Target, holo-[acyl-carrier-protein] synthase from bacteria: MGDFKVIGIGVDLVEVERFRKVLLRTPNIVSRLFRPSEREYAEKAGDPAERYAGRFAVKEATLKSLGLGLGAMPMYDIEVVRESSGKPTLFLHGKAFTRSEEAGVTRWELSITHTDHLAFATVVAL

Starting binder, a 64-residue minibinder: MEKKFDVKVEKRPGGKIVIYFHRKGENSKKVLEFDRNLEKIDFTKEERDLLAKNVKKVLNRVFS

This is the structural model for those sequences.
């Protein structure tokens, strides 16, 4: 297969301070949204909320890249992982994996950036 | 370094974010639009440029 096809593109942004408040106010939300690997990565940062916000933005952008809305799959099933190079990518579980297979996705490309205020994520399903 | 995409981010009234992008040499632009209430937070020119850069980075990698 020499040609590739973009199945979709999703972009999202998350207000870091608003997200921090959600994490503080809602018991167990971290364990419901984020895999152990994602939590370990976030908790090593000087400001874990920035890392959590970035990963949440990736999960939202992933849904958008597939044309899906909130509730189409658990956010927990969309795992942001790091390659050995440090580059972020996705590992999909359960319903998220099934949906991606139904859409014909064979590869993911993404980037995460943040400021003090906002976390941005771009996700392309290929 | 060759740039393959032009990307522009706009903040519209009511907190809507619109992202325009196109591959250089193509006549048509693609538009991503999502509703984000940013009326209470300053979505600065610098932040819009960073978002555009983030989108461009992924697109250039995909189409490199």

The site lies mainly across the target's strands. It offers nonpolar side chains (I9, V11, L13, L118, F120, V124, L126), hydroxyl groups (S111, T113, T122) and charges (D12, E15, K87, E109). The binder meets it with a helix, strands and loops. All structures and binding changes here come from a prediction model, not from measurement.

Each variant is built on the baseline, the best design so far. Swapped residues belong to the binder, and the partners they touch belong to the target.

## Variant 1

Does R36->M/L51->Q/V55->Y improve predicted binding? Loop residue R36 forms a salt bridge with target D12 and a hydrogen bond to the L13 backbone. On the helix, L51 rests against F120, and V55 grazes V11 and T122.

Result: No, it is a large regression, and the model cannot place the binder reliably. Losing a charge pair, making a nonpolar contact polar and crowding position 55 could each contribute.

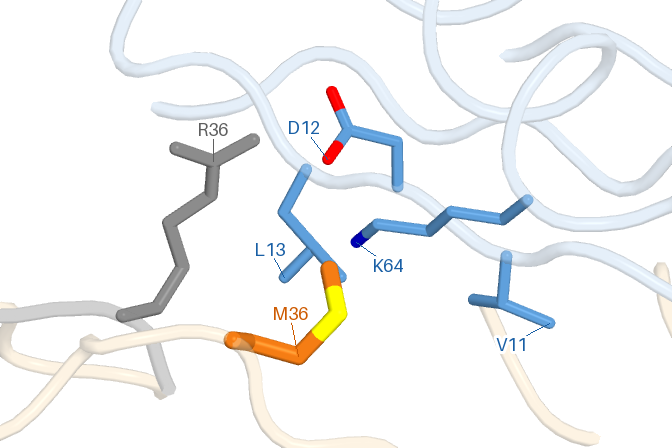
R36->M near target V11, D12, L13 and K64, with the old side chain gray, the new one orange and the target's residues blue. Only one of the repeated predictions is pictured each time, with dashes for its possible hydrogen bonds; the text follows the consensus of the predictions, so the two can differ.

## Variant 2

Is E47->D/V62->A expected to bind better or worse than the baseline? On the helix, E47 hydrogen-bonds to target T115 and touches L118, while V62 sits against F4, E109, V124 and L126.

Result: Better, and this becomes the baseline. D47 hydrogen-bonds to H117 and still touches L118. A62 keeps V124 and L126 and gains a backbone hydrogen bond to R107. Shorter side chains may let the helix settle closer, though either swap could be responsible.

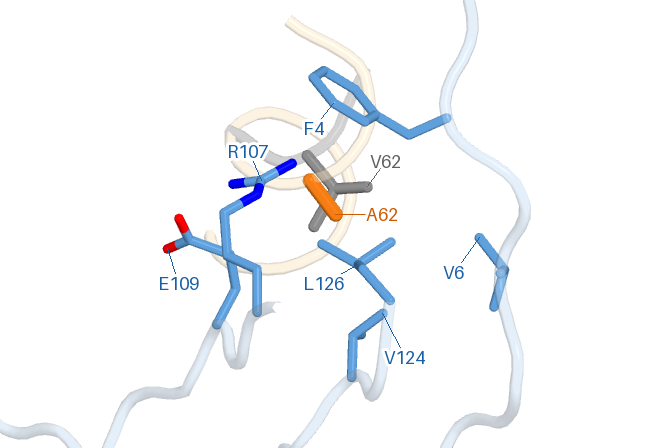
V62->A amid target F4, R107, E109, V124 and L126.

## Variant 3

Would skipping I19->A/R36->Q mean missing a better binder? Strand residue I19 lies against target V11, and R36 pairs with D12 while contacting L13.

Result: No, predicted binding declines. A19 no longer reaches V11. Q36 keeps L13 and hydrogen-bonds to K64, but cannot form a salt bridge with D12. The new bond apparently does not repay the combined losses.

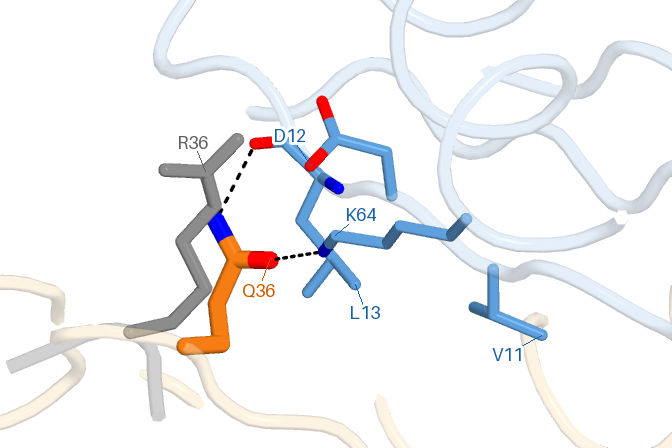
R36->Q beside target V11, D12, L13 and K64.

## Variant 4

Does F34->L/N60->D leave predicted affinity unchanged? Strand residue F34 touches target V11, while helix residue N60 has no lasting partner.

Result: No, predicted affinity increases, and both swaps carry forward. L34 reaches V11 and L13, and binder I41 picks up L118. Flexible leucine may fit this nonpolar patch better than a rigid ring. D60 stays out of contact, so any part it plays is unexplained.

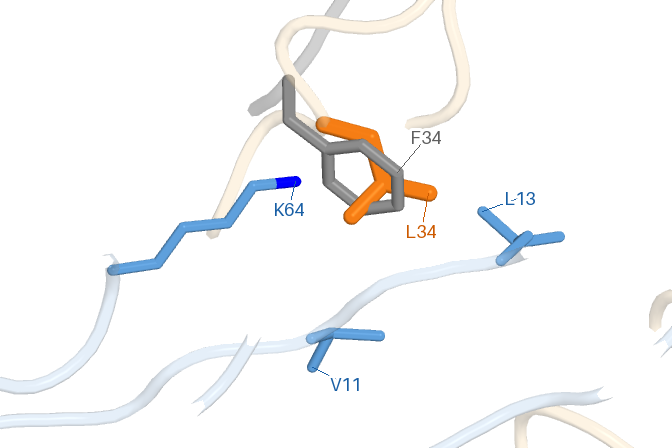
F34->L with target V11, L13 and K64.

## Variant 5

How does D35->E/V55->M/A62->K stack up against the baseline? Strand residue D35 has no regular partner, V55 brushes target V11 and T122, and A62 touches E109 and V124 while its backbone bonds to R107.

Result: Far behind in predicted binding. The binder docks differently, with E35 at S111 and I112, M55 at L13 and F120, and K62 paired with D12. The longer side chains at 55 and 62 may not fit the original arrangement.

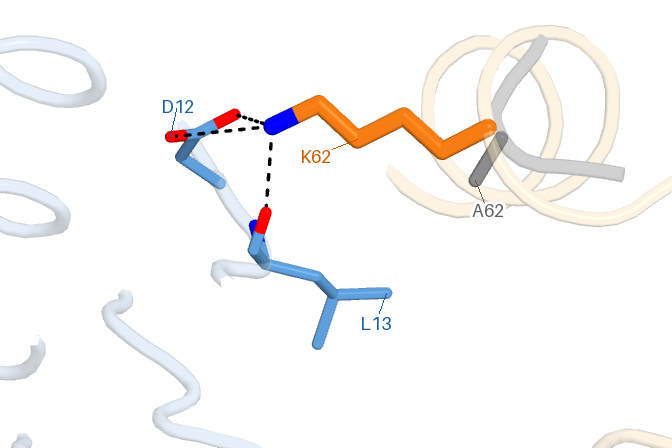
A62->K near target D12 and L13, with the old binder laid onto the new pose.

## Variant 6

Is I19->Q/R61->H something I'd regret ordering? I19 touches target V11. Helix residue R61 forms a salt bridge with E109, bonds to the L110 backbone and lies against the like-charged K87.

Result: Probably; predicted binding gets much worse, and no dependable docking emerges. Histidine lacks arginine's reach and steady charge, and glutamine puts a polar group beside V11. Either could be costly.

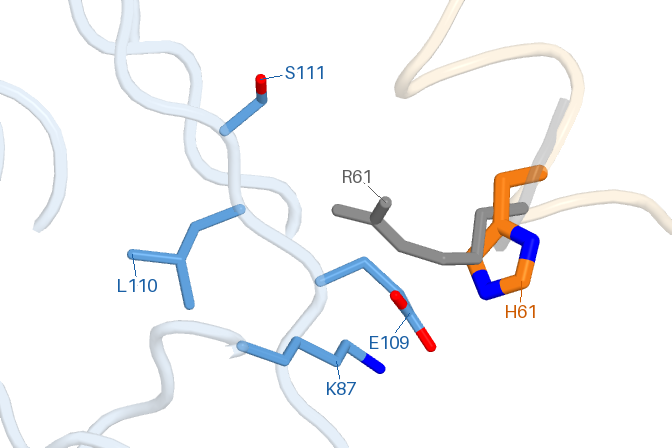
R61->H by target K87, E109, L110 and S111.

## Variant 7

Does I19->Q/R61->Y improve on the baseline? Again the swaps replace I19, next to target V11, and R61, which engages K87, E109 and L110.

Result: No, the prediction is a steep regression. Q19 still touches V11, but Y61 keeps only K87, and binder N54 loses its hydrogen bond to T113. The missing E109 salt bridge is a plausible cause, but this variant and the previous one share I19->Q, so position 61 is not isolated.

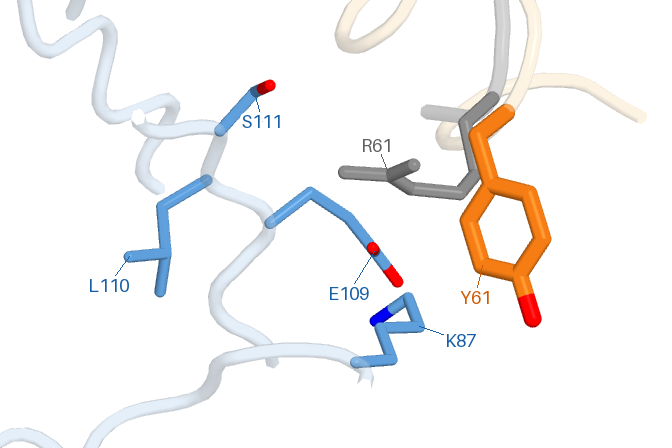
R61->Y alongside target K87, E109, L110 and S111.

## Variant 8

Should I expect R36->K/L38->E/L50->K to bind better or worse? In the current baseline, R36 bonds to the target's L13 backbone, loop residue L38 skims L13, and helix residue L50 skims T115 and F120.

Result: Better in the model, and all three swaps join the baseline. K36 forms a salt bridge with D12 and touches L13. K50 lies along T115 and F120 and hydrogen-bonds to the H114 backbone. E38 has no lasting partner, but binder E39 now pairs with target R18. Lysine's carbon chain and charged tip seem to suit these mixed surfaces, though no swap earns sole credit.

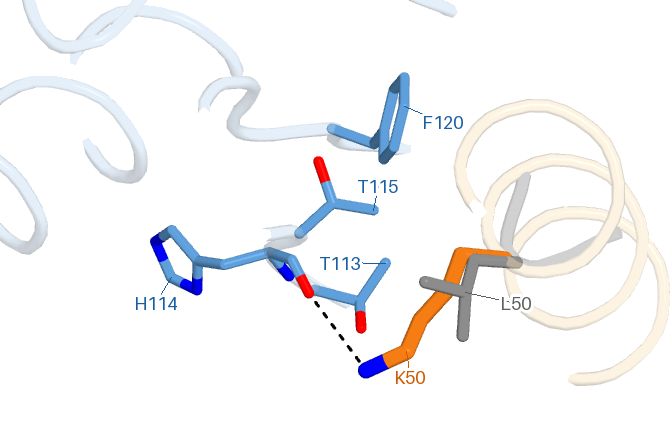
L50->K next to target T113, H114, T115 and F120.

## Variant 9

Would leaving out F21->W/I41->P/F43->L mean missing a better binder? Strand residue F21 covers target F4 and I9. In the loop, I41 touches L118, and F43 meets both L118 and F120.

Result: No, predicted binding falls sharply. W21 keeps only I9, P41 still touches L118, and L43 just brushes L13 and L118. Thinner nonpolar contact at F4 and F120 is a likely cause, and proline may also constrain the loop.

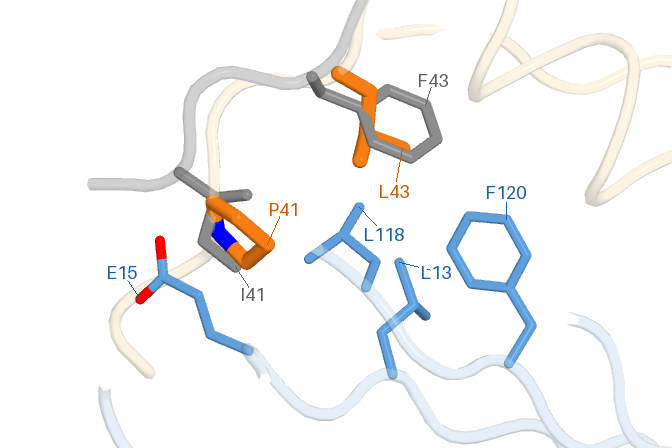
I41->P and F43->L with target L13, E15, L118 and F120.

## Variant 10

Does S28->I/L34->I/A62->M leave predicted affinity unchanged? Loop residue S28 hydrogen-bonds to target D3, and L34 touches V11 and L13. A62 meets E109 and L126, with its backbone bonded to R107.

Result: No, predicted affinity drops. I28 loses D3, while I34 keeps its partners and adds D12. M62 reaches V6, V124 and L126 but gives up the R107 bond, and binder F5 and F21 leave target F4. Methionine's bulk may push this end of the binder outward.

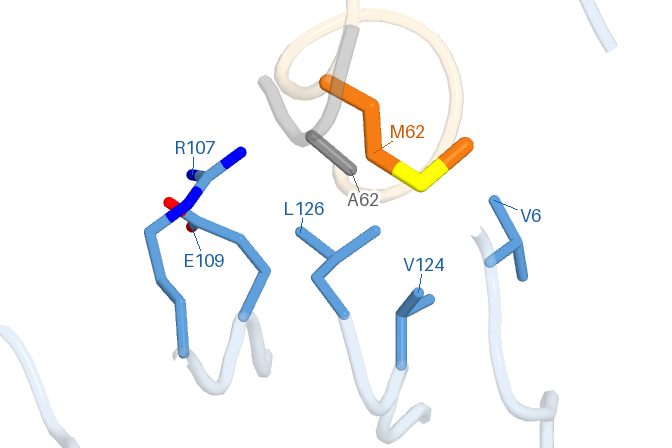
A62->M among target V6, R107, E109, V124 and L126.

## Variant 11

How does E39->D/I41->V/R61->D compare with the baseline? Loop residue E39 pairs with target R18 near E15, I41 touches L118, and R61 pairs with E109.

Result: Far behind in predicted binding, with no trustworthy placement. An aspartate at 61 would be expected to repel E109, and the shorter loop side chains may fall short of their partners.

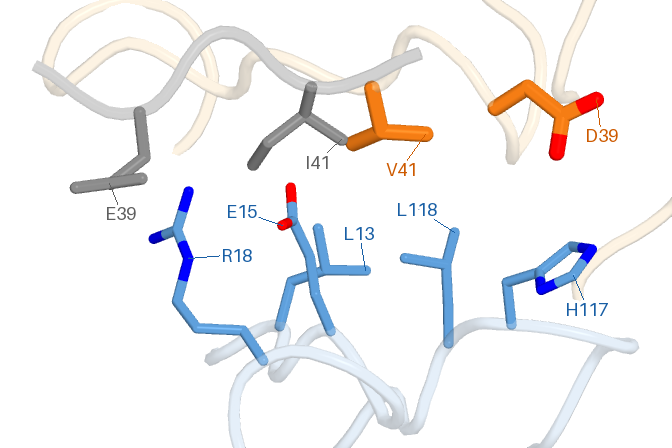
I41->V and E39->D near target L13, E15, R18, H117 and L118.

## Variant 12

Would I regret ordering F21->V/V55->L? F21 spans target F4 and I9, and V55 rests against V11.

Result: Probably; predicted binding is much worse, and the binder's position becomes uncertain. Both swaps stay nonpolar, which points to size or shape. Valine may leave a gap at 21, while leucine may crowd 55.

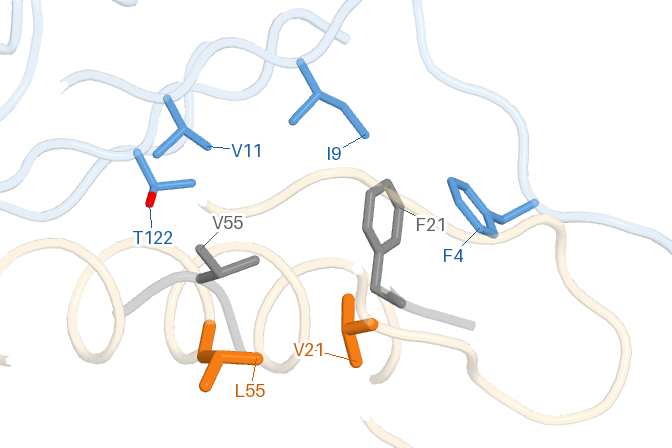
V55->L and F21->V with target F4, I9, V11 and T122, the variant laid onto the earlier design's pose.

## Variant 13

Is K50->N/A62->D an improvement? K50 bonds to the target's H114 backbone and lies along T115 and F120. A62 bonds through its backbone to R107 and sits beside E109 and L126.

Result: No, predicted binding regresses greatly, and no convincing complex forms. Asparagine is probably too short to do lysine's job, and aspartate would put a negative charge between acidic E109 and nonpolar L126.

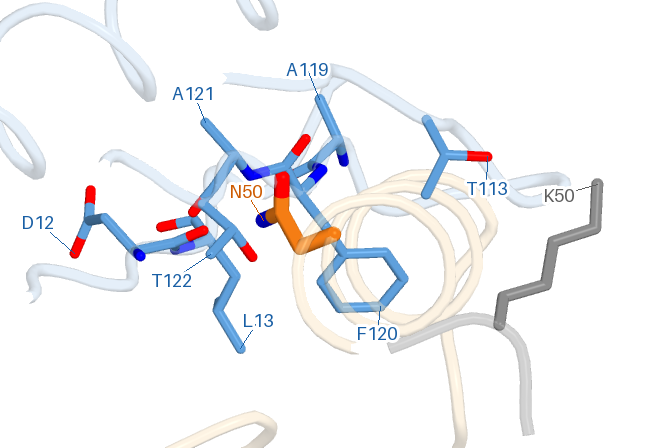
K50->N with target D12, L13, T113 and F120, the variant laid onto the earlier design's pose.

## Variant 14

Is K36->F/L51->F predicted to bind better or worse? K36 pairs with target D12 and touches L13, while L51 rests on F120.

Result: Worse. F51 spreads across L13, T113, T115, L118 and F120, but F36 meets D12 and L13 without a salt bridge, and binder F21 loses target F4. The wider contact apparently fails to offset these losses, or the ring at 51 may itself strain the fit.

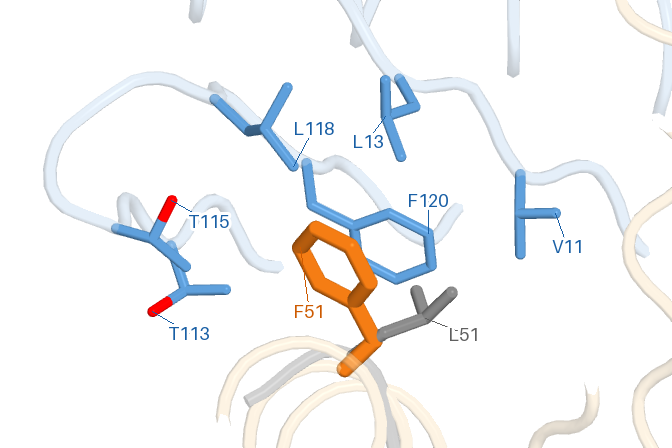
L51->F facing target L13, T113, T115, L118 and F120.

## Variant 15

Would dropping S28->R/R61->N/F63->W from the panel cost me a better binder? S28 bonds to target D3, R61 pairs with E109, and helix residue F63 nestles against F4, K5, V6 and L126.

Result: No, predicted binding declines steeply. The binder shifts, and none of the new side chains holds a target contact. Losing the salt bridge while enlarging the ring at 63 may unseat the helix end.

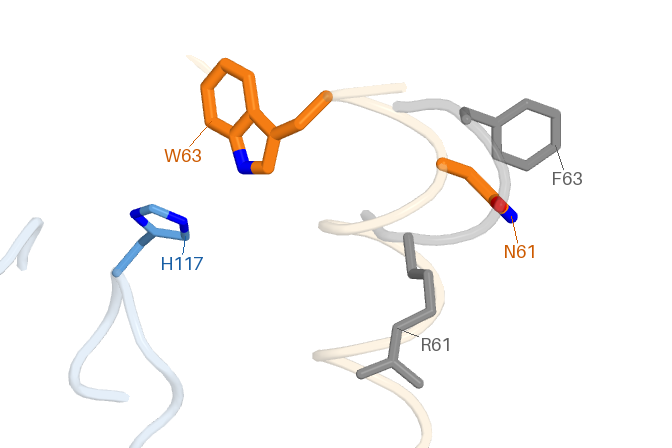
F63->W and R61->N with target H117, the old binder laid onto the new pose.

## Variant 16

Does R23->A/L34->F/E46->Y leave predicted affinity unchanged? Strand residue R23 lies against target F4, L34 touches V11 and L13, and helix residue E46 meets T115 near the like-charged D116.

Result: No, predicted affinity drops heavily. The binder moves, and all three positions lose touch with the target. Earlier designs dock with F34, so its return alone is unlikely to explain the shift; the swaps at 23 and 46 may contribute.

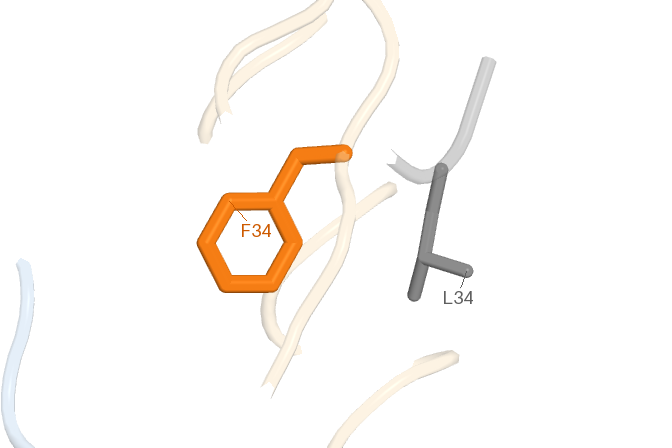
L34->F, with the old binder laid onto the new pose and no target residue close enough to draw.

## What this target wants

The best design is variant 8, carrying F34->L/R36->K/L38->E/E47->D/L50->K/N60->D/V62->A. It has a confidently modelled interface and is predicted to bind far better than the start.

Final binder: MEKKFDVKVEKRPGGKIVIYFHRKGENSKKVLELDKNEEKIDFTKEDRDKLAKNVKKVLDRAFS

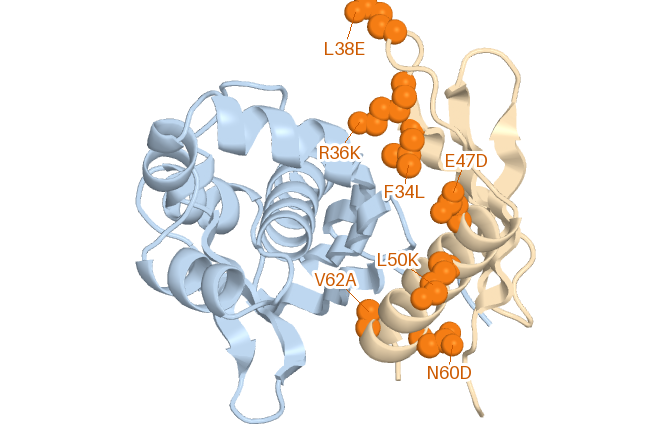
The whole final complex, with the target pale blue, the binder pale orange and side chains that differ from the start as orange spheres.

Every variant combines swaps, so preferences at single positions are inferences. The predictions favor well-fitted nonpolar side chains: binder I19, L34 and V55 at target V11, F21 and F63 around target F4, and I41, F43 and L51 over target L118 and F120. Binder N54, which hydrogen-bonds to target S111 and T122, and its helix neighbor V58 are central but never varied.

Around that core, the predictions favor positive side chains at binder 36 and 61, facing target D12 and E109. They also favor lysine at 50 to reach the target's H114 backbone, aspartate at 47 for T115 and H117, and a small alanine at 62, whose backbone meets R107.

They argue against enlarging binder position 55, putting bulk or charge at 62, removing the positive charge at 36 or 61, and replacing the phenylalanines at 21, 43 and 63.